The binder covered a mixed surface on its target, a GxxExxY protein from the candidate division Zixibacteria. At one end lay the target's N-terminal helix, which exposed both hydrophobic and basic side chains. At the other lay a short strand and neighbouring loops, rich in charged residues. The binder, a 94-residue minibinder, spanned this surface with two helices.

The target sequence, possibly one domain of a larger protein, was: MGNNRLEKATSRGLKSLQNQVTEAALEVQKNIGPGFSPHDYCQALAYEFQLRDIPFEREKNVKLSYKGNVAGHYKLDFVVRERMILTILSVDEISDSDKSKMRNFLRALNIKLGMMLNFSRGKVEIKAVYN

The starting design was: SEEAKEALRAILAMFSNLAEDYQNYVAVLFELLEEIMEKKRAGASPKIIEKLMKELAQLIKKVYDIMIERFRRIERRIIRVHREARRRRRRRRR

Backbone model:
Amino acid sequence: MGNNRLEKATSRGLKSLQNQVTEAALEVQKNIGPGFSPHDYCQALAYEFQLRDIPFEREKNVKLSYKGNVAGHYKLDFVVRERMILTILSVDEISDSDKSKMRNFLRALNIKLGMMLNFSRGKVEIKAVYN
Amino acid sequence: SEEAKEALRAILAMFSNLAEDYQNYVAVLFELLEEIMEKKRAGASPKIIEKLMKELAQLIKKVYDIMIERFRRIERRIIRVHREARRRRRRRRR
């Protein structure tokens, strides 16, 4: 009773974070353009987050567990404000595999919002993924 | 140290998130109160008003419980950071 109203409040907070990251991504695109590596865009974006006082963790290690055992180790490009998983790409097209992997990480970390930033050709392509 | 600075930044993020969530929760409480006031002015039945008032009370209780748990999470993180700092100092002694 009232969960729908609290979910609306949560959605407003997540939308605000999505907008902040989008604005940072557009600034990076404006200043360095296409043709660099995902690592280069990660570095630029980290500096932009610092300038904007947006807290983040870079290269976060995540263990994939199966029946109490470690099945794999993964490294996430960013976790922003402990509320968003952010992946940086430089590919022709964001694949269904990319989206599925993001959803798996969102579930594993119990995080509701993911974003993929694809810096491939002059304009950053931005995709949000919800858990 | 860089480890201590990173830990403090994480705690700062937790406080910032808490503050933003509280503001959003209060906004939703205010919207419900406005809805009740509008329906009363429009002549809604006492039964409809009573139902909305019960919803408001329940929502306030939920917000309270959420905020308490969020503060407890921050407290636990601060304690963990303190323990790790003590362990690092002990490991470096001769």

In the starting complex, the binder's first helix ran from Pro55 of the target, past Arg81 and Arg83, to Ala9, Leu6 and Arg5 on the target's helix. The binder's second helix also met that helix, and reached the target's Glu82. All structures and outcomes described here were computed rather than measured, with each predicted complex judged at its interface.

The first step, Ala13→Gly, improved predicted binding. Ala13, in the binder's first helix, had rested against the target's Pro55, whereas glycine only grazed it. Nearby, the binder's Ser16 gained a hydrogen bond to the target's Arg81, and the binder's Asn17 packed against that arginine while losing its bond to the backbone. The salt bridge to the target's Glu82 passed from the binder's Arg77 to its Arg73. Glycine usually destabilises a helix, but removing the methyl group may have let this one settle more favourably against the target. The substitution was kept.

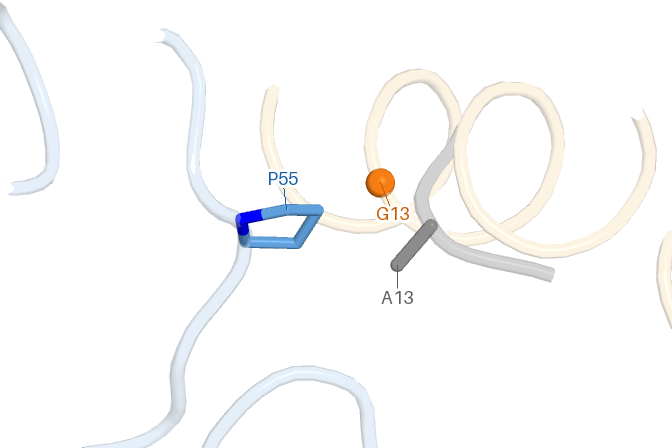
Ala13→Gly beside the target's Pro55, with the old side chain in gray, the new one in orange and target residues in blue. Only one of the repeated predictions is pictured each time, with dashes for its possible hydrogen bonds; the discussion ignores those that don't recur across predictions.

With Glu55→Ile + Leu59→Val + Arg73→Lys, predicted affinity fell sharply, and the binder could no longer be placed with confidence. All three positions lay in its second helix. Glu55 had formed a salt bridge with the target's Arg5, Leu59 had packed against the target's Gly2, Arg5 and Leu6, and Arg73 had paired with the target's Glu82. Isoleucine cannot complement a positive charge and valine has less reach than leucine, so either could have contributed, but the effects were not separable. The variant was discarded.

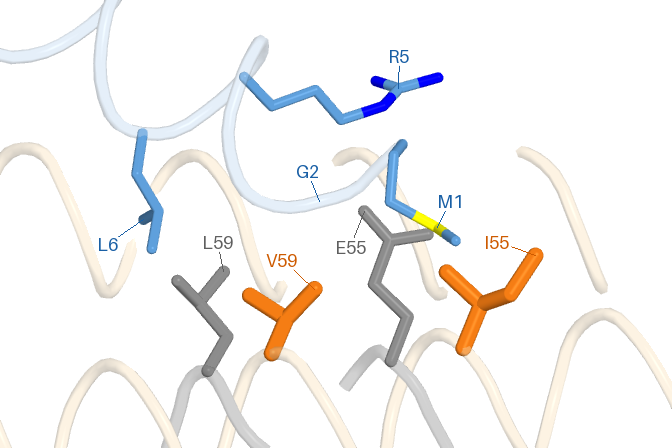
Leu59→Val and Glu55→Ile near the target's Met1, Gly2, Arg5 and Leu6.

Glu35→Leu + Glu55→Leu + Val63→Ala + Ile66→Leu gave a much poorer predicted binder, again without a reliable pose, and was set aside. The two glutamates, one on each binder helix, had both formed salt bridges with the target's Arg5, while Val63 and Ile66 had only brushed the target's Leu6. Depriving the arginine of its acidic partners was the most plausible cause, although no substitution was tested alone.

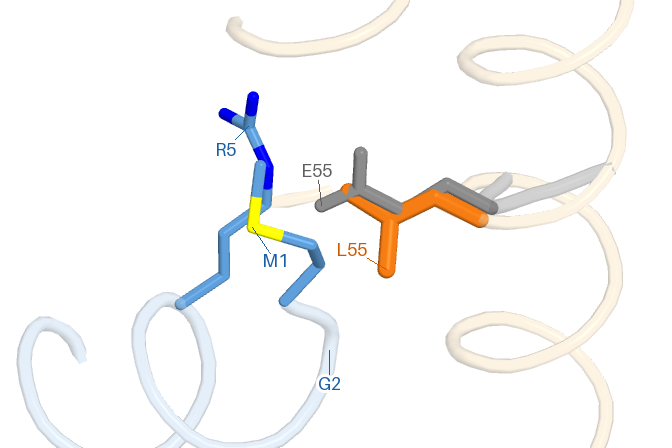
Glu55→Leu, laid onto the earlier design's pose, near the target's Met1, Gly2 and Arg5.

Predicted affinity rose with Glu6→Asn + Ser16→Ala + Asn24→Leu + Tyr25→Phe, all in the binder's first helix. Glu6 had made no stable contact, but asparagine lay against the target's Glu57 and hydrogen-bonded to the backbone of its Arg58. A neutral amide probably suited this acidic neighbour better than a carboxylate did. Ala16 bonded to the target's Arg81 through its backbone, in place of the serine's hydrogen bond. Leu24 offered the target's Ala9 a nonpolar partner, and Phe25 retained the tyrosine's contact with the target's Leu6, though not with Ala9.

The pose also shifted. The binder's Arg9 and Ala10 came against the target's Phe56 and Glu57, respectively, and its Asn17 recovered the bond to the Arg81 backbone, while its Glu31 lost a salt bridge with the target's Arg12. The gain belonged to the four substitutions as a group, and all were carried forward.

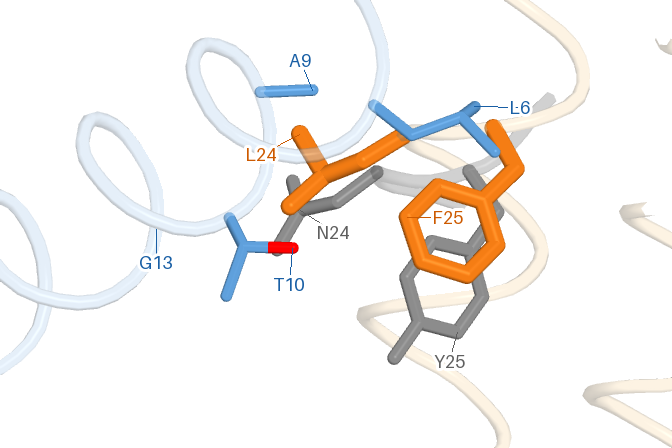
Tyr25→Phe and Asn24→Leu facing the target's Leu6, Ala9, Thr10 and Gly13.

Ala16→Ile + Asn17→Asp + Arg77→Lys + Arg88→Glu greatly reduced predicted binding and left no dependable pose. The binder's Asn17 had hydrogen-bonded to both the side chain and the backbone of the target's Arg81, and had packed against Arg81 and Arg83. Aspartate might seem well matched to arginines, but it lacks the amide hydrogens needed to donate a bond to a backbone carbonyl. Isoleucine also added bulk beside the target's Arg81, and lysine altered the side chain that had been pairing with the target's Glu82. The binder's Arg88 had no lasting contact. None of these substitutions was retained.

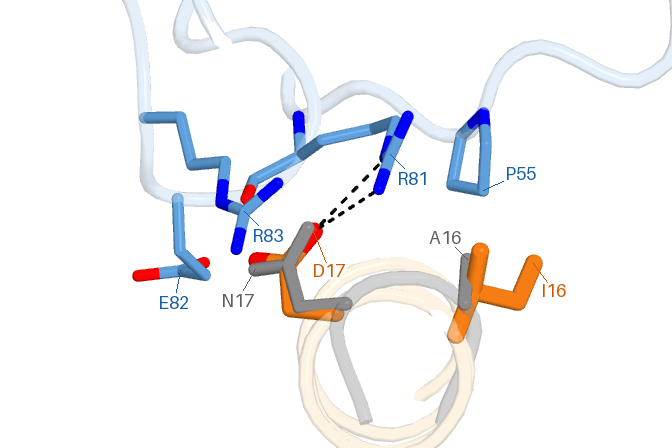
Asn17→Asp and Ala16→Ile near the target's Pro55, Arg81, Glu82 and Arg83.

The next variant, Glu2→Leu + Asn17→Asp + Lys62→Arg + Asp65→Glu, was also a far poorer predicted binder and was rejected, its placement being uncertain. In the best design so far, Glu2 had just reached the target's Arg58, Lys62 had lain on the target's Leu6, and Asp65 had made no regular contact. Asn17→Asp was shared with the preceding step, which made the loss of the amide the leading suspect without isolating it.

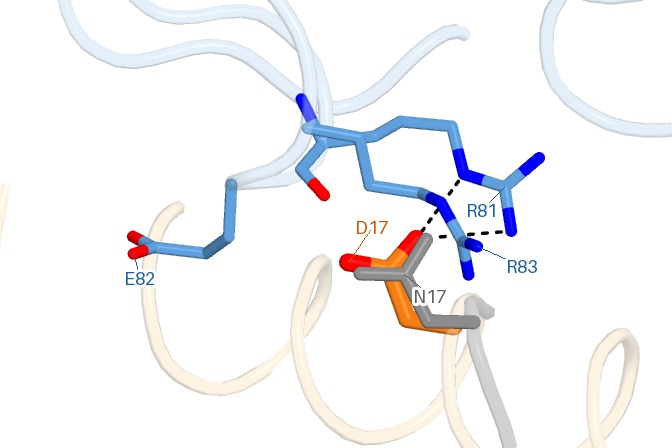
Asn17→Asp beside the target's Arg81, Glu82 and Arg83.

Arg9→Asn + Leu12→Arg + Lys62→Arg improved predicted binding, and this variant became the best design so far. The binder's Arg9 had simply packed against the target's Phe56, whereas asparagine hydrogen-bonded to that residue's backbone. Together with Asn6, it gave the binder's first helix a row of amides along the target's strand. The binder's new Arg12 preserved the leucine's contact with the target's Pro55, presumably through its aliphatic stem. Arg62 touched the target's Asn3 and Leu6 only lightly. The new backbone bond was an attractive explanation, though an unproven one, and the result showed that Lys62→Arg could be tolerated.

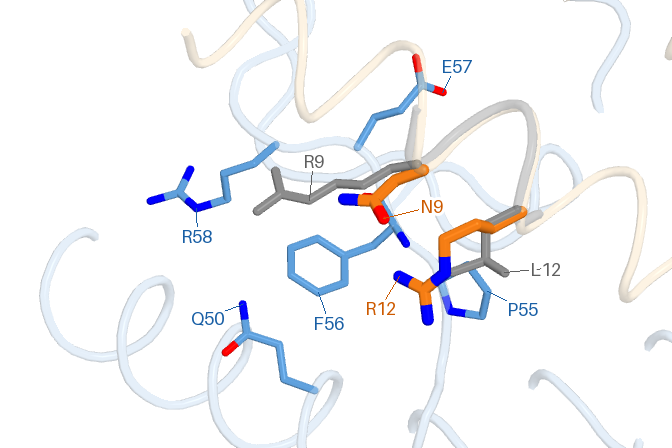
Arg9→Asn and Leu12→Arg along the target's Pro55, Phe56, Glu57 and Arg58.

Predicted binding was essentially unchanged by Val28→Ala + Leu32→Met, which was not adopted. The binder's Val28 had packed against the target's Arg5 and Leu6, and alanine kept only slight contact with Arg5. Methionine lay against Arg5 as leucine had, and the binder's Phe25 gained contact with the target's Ala9. A smaller residue was thus acceptable at position 28, perhaps because its neighbours compensated.

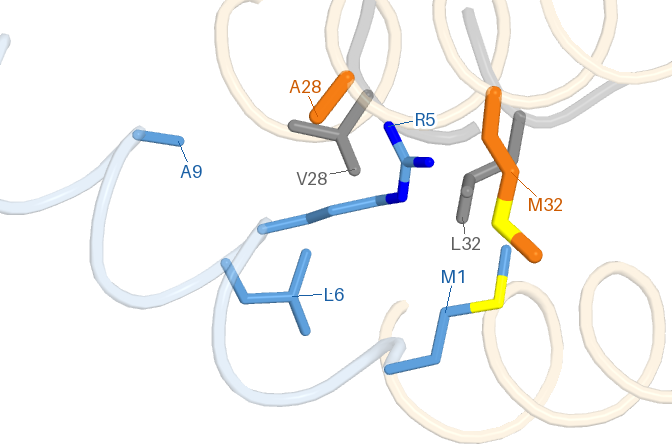
Val28→Ala and Leu32→Met near the target's Met1, Arg5, Leu6 and Ala9.

After Glu2→Gln + Asn17→Arg + Arg77→Ala, predicted affinity fell steeply. Arginine at binder position 17 lost the hydrogen bonds to the target's Arg81 and brought a positive charge close to the target's Arg83. Ala77 gave up the salt bridge with the target's Glu82, although the binder's Arg73 took it over, and Gln2 remained peripheral. Position 17 was therefore the likeliest source of the loss: variants carrying either charge there had fared badly, consistent with a need for the amide. The earlier design was retained.

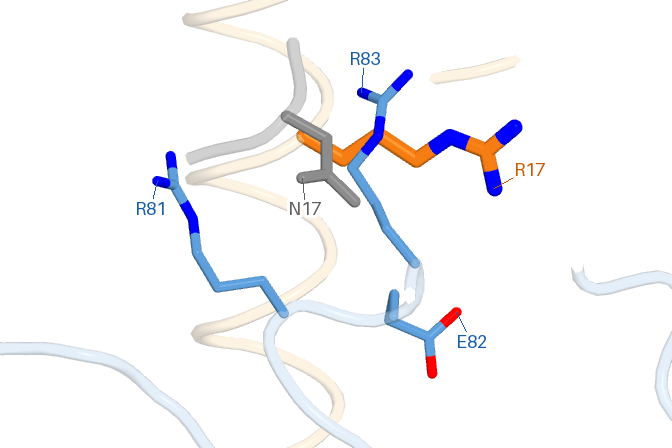
Asn17→Arg facing the target's Arg81, Glu82 and Arg83.

Arg12→Val + Glu20→Val + Val28→Tyr + Arg62→Gln strongly reduced predicted binding, yielded no trustworthy pose and was dropped. The binder's Glu20 had formed salt bridges with the target's Arg81 and Arg83, which valine could not replace. Tyrosine put a large ring where Val28 had fitted against the target's Arg5 and Leu6. The binder's Arg12 had covered the target's Pro55, while its Arg62 had only marginal contacts. Lost charge pairing and crowding were both credible causes.

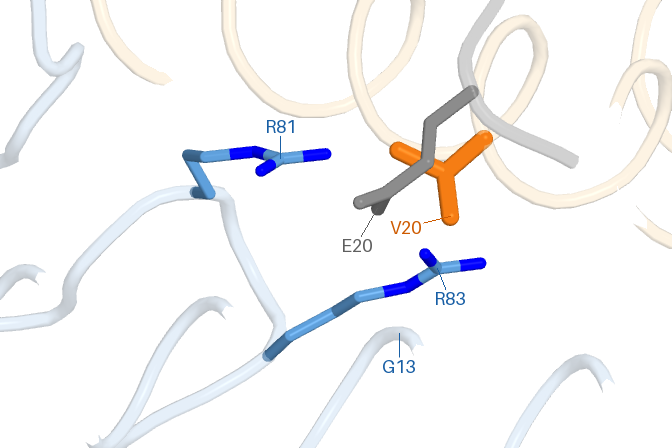
Glu20→Val, laid onto the earlier design's pose, near the target's Gly13, Arg81 and Arg83.

Val28→Trp alone produced a much poorer predicted binder, with no convincing placement, and was not kept. The indole was probably too large for the space that valine occupied against the target's Arg5 and Leu6. A size limit would account for the whole series at this binder position, since alanine had been tolerated and tyrosine had appeared in a variant that fared badly.

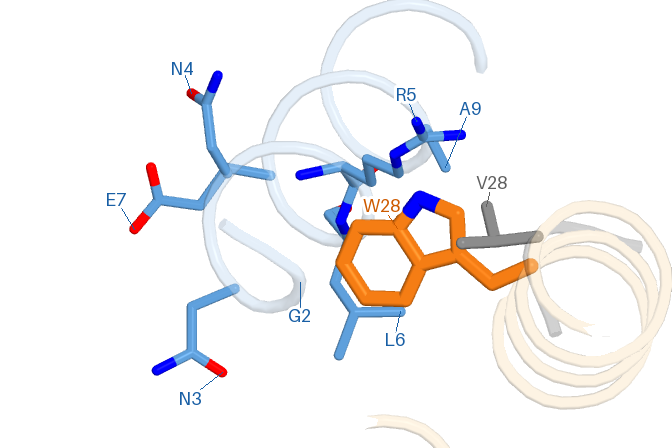
Val28→Trp, laid onto the earlier design's pose, against the target's helix around Arg5, Leu6 and Ala9.

With Glu2→Leu + Tyr64→Pro, predicted affinity rose, and both substitutions were carried forward. The binder's Leu2 skimmed the target's Arg58 and Glu59, where glutamate had skimmed only Arg58. Neither tyrosine nor proline at position 64 engaged the target. Elsewhere, the binder's Glu55 regained its packing and salt bridge with the target's Arg5, while its Glu20 lost the bridge to the target's Arg83. Proline tends to bend a helix and may have repositioned the second one, but the direct contacts did not explain the gain.

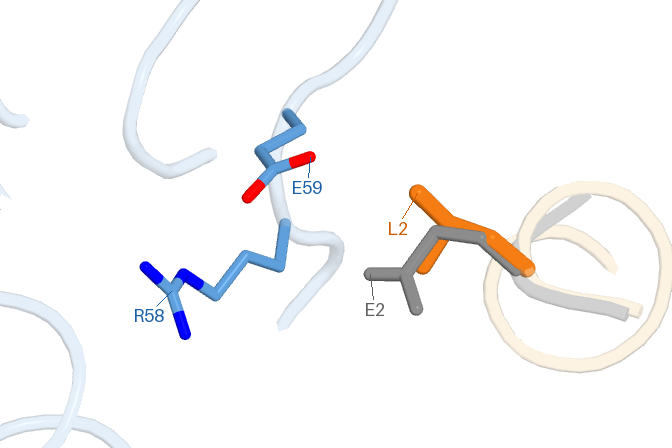
Glu2→Leu near the target's Arg58 and Glu59.

Ala42→Ser + Lys47→Glu left predicted binding about the same and was not taken up. These positions flanked the turn between the binder's helices and made no persistent contact with the target before or after, so even a charge reversal had little effect.

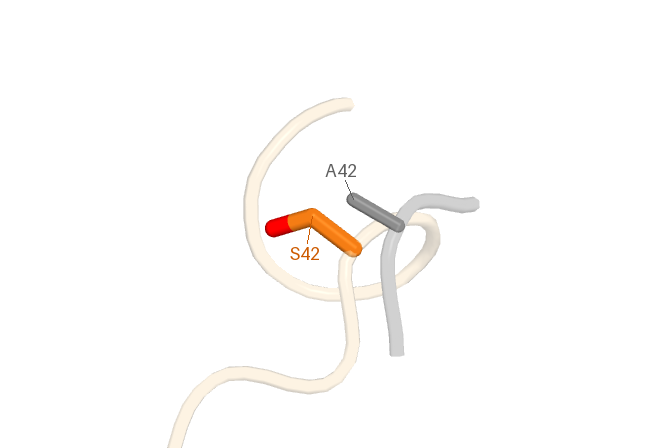
Ala42→Ser, with no target residue close enough to be drawn.

Predicted binding was heavily reduced by Phe25→Arg, which was rejected. The arginine still lay against the target's Leu6, but the binder's Val63 lost contact with that leucine, and a restored salt bridge between the binder's Glu20 and the target's Arg83 did not compensate. Tyrosine and phenylalanine had both served at position 25, suggesting that Leu6 was better enclosed by an aromatic ring than by a flexible, charged side chain.

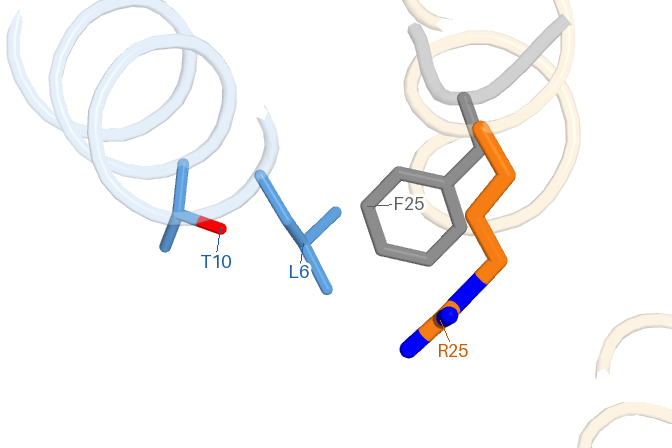
Phe25→Arg beside the target's Leu6 and Thr10.

Leu32→Val made no appreciable difference to predicted affinity, so leucine stayed. Valine packed against the target's Arg5, which leucine had by then barely reached. Along with the earlier methionine, this suggested that binder position 32 accepted a range of nonpolar side chains.

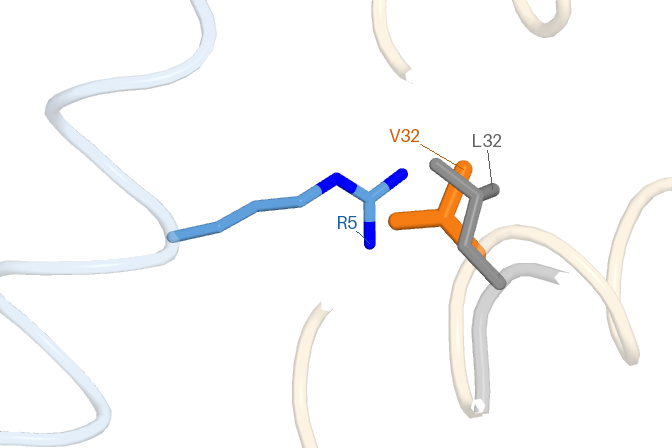
Leu32→Val next to the target's Arg5.

Phe15→Lys + Ile49→Val caused predicted affinity to fall markedly and was discarded, although neither binder position had steady contact with the target before or after. The binder's Val63 lost the target's Leu6, its Glu55 gained contact with the target's Gly2, and its Arg77 switched from the target's Glu82 to Glu57. These changes hinted at disturbed packing between the binder's own helices, but the interface alone offered no firm explanation.

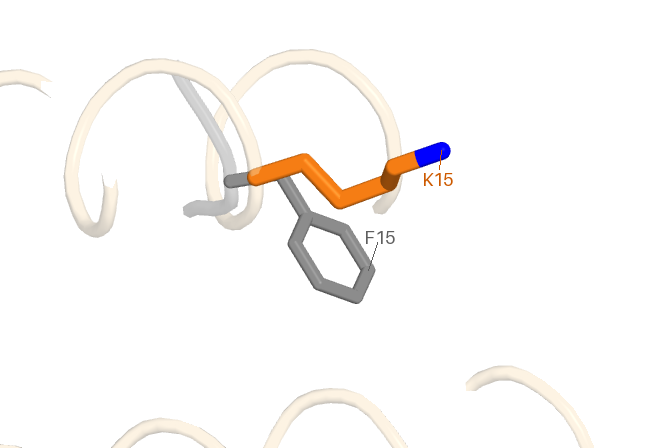
Phe15→Lys, with no target residue close enough to be drawn.

The best design overall combined Glu2→Leu + Glu6→Asn + Arg9→Asn + Leu12→Arg + Ala13→Gly + Ser16→Ala + Asn24→Leu + Tyr25→Phe + Lys62→Arg + Tyr64→Pro. It was a far better predicted binder than the starting design, and its interface was modelled with confidence. In that model, the binder's Arg12 also formed a salt bridge with the target's Asp53, and its Arg62 hydrogen-bonded to the target's Asn3.

Its sequence was: SLEAKNALNAIRGMFANLAEDYQLFVAVLFELLEEIMEKKRAGASPKIIEKLMKELAQLIKRVPDIMIERFRRIERRIIRVHREARRRRRRRRR

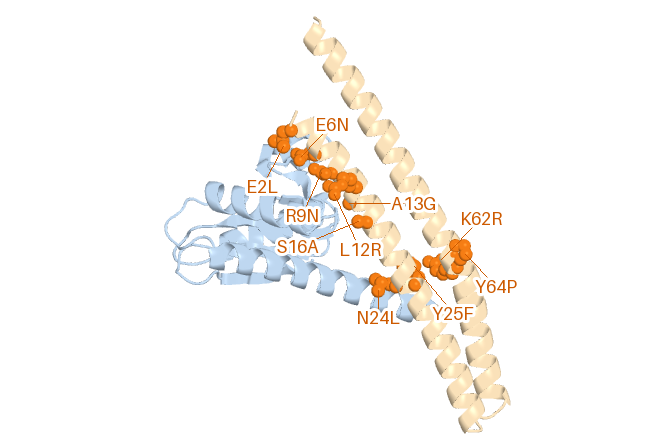
The whole final complex, with the target in pale blue, the binder in pale orange and the side chains that differ from the start as orange spheres.

Taken together, the predictions favoured a binder matched to three parts of this target. On the target's helix, they favoured nonpolar cover for Leu6 and Ala9, supplied by an aromatic residue at binder position 25, leucines at 24 and 59, and small side chains at 28 and 63, with glutamates at 35 and 55 pairing with the target's Arg5. Along the target's strand, they favoured asparagines at binder positions 6 and 9 to bond to the backbone, with glycine at 13 and arginine at 12 near the target's Pro55. Around the target's Arg81, Glu82 and Arg83, they favoured asparagine at binder position 17, acidic residues at 20 and 21, and an arginine within reach of Glu82.

The clearest things to avoid, each tested alone, were tryptophan at binder position 28 and arginine at 25. Combined substitutions also argued against a charge at 17, against nonpolar replacements for the glutamates facing the target's arginines, and against assuming that a position outside the interface could be changed freely.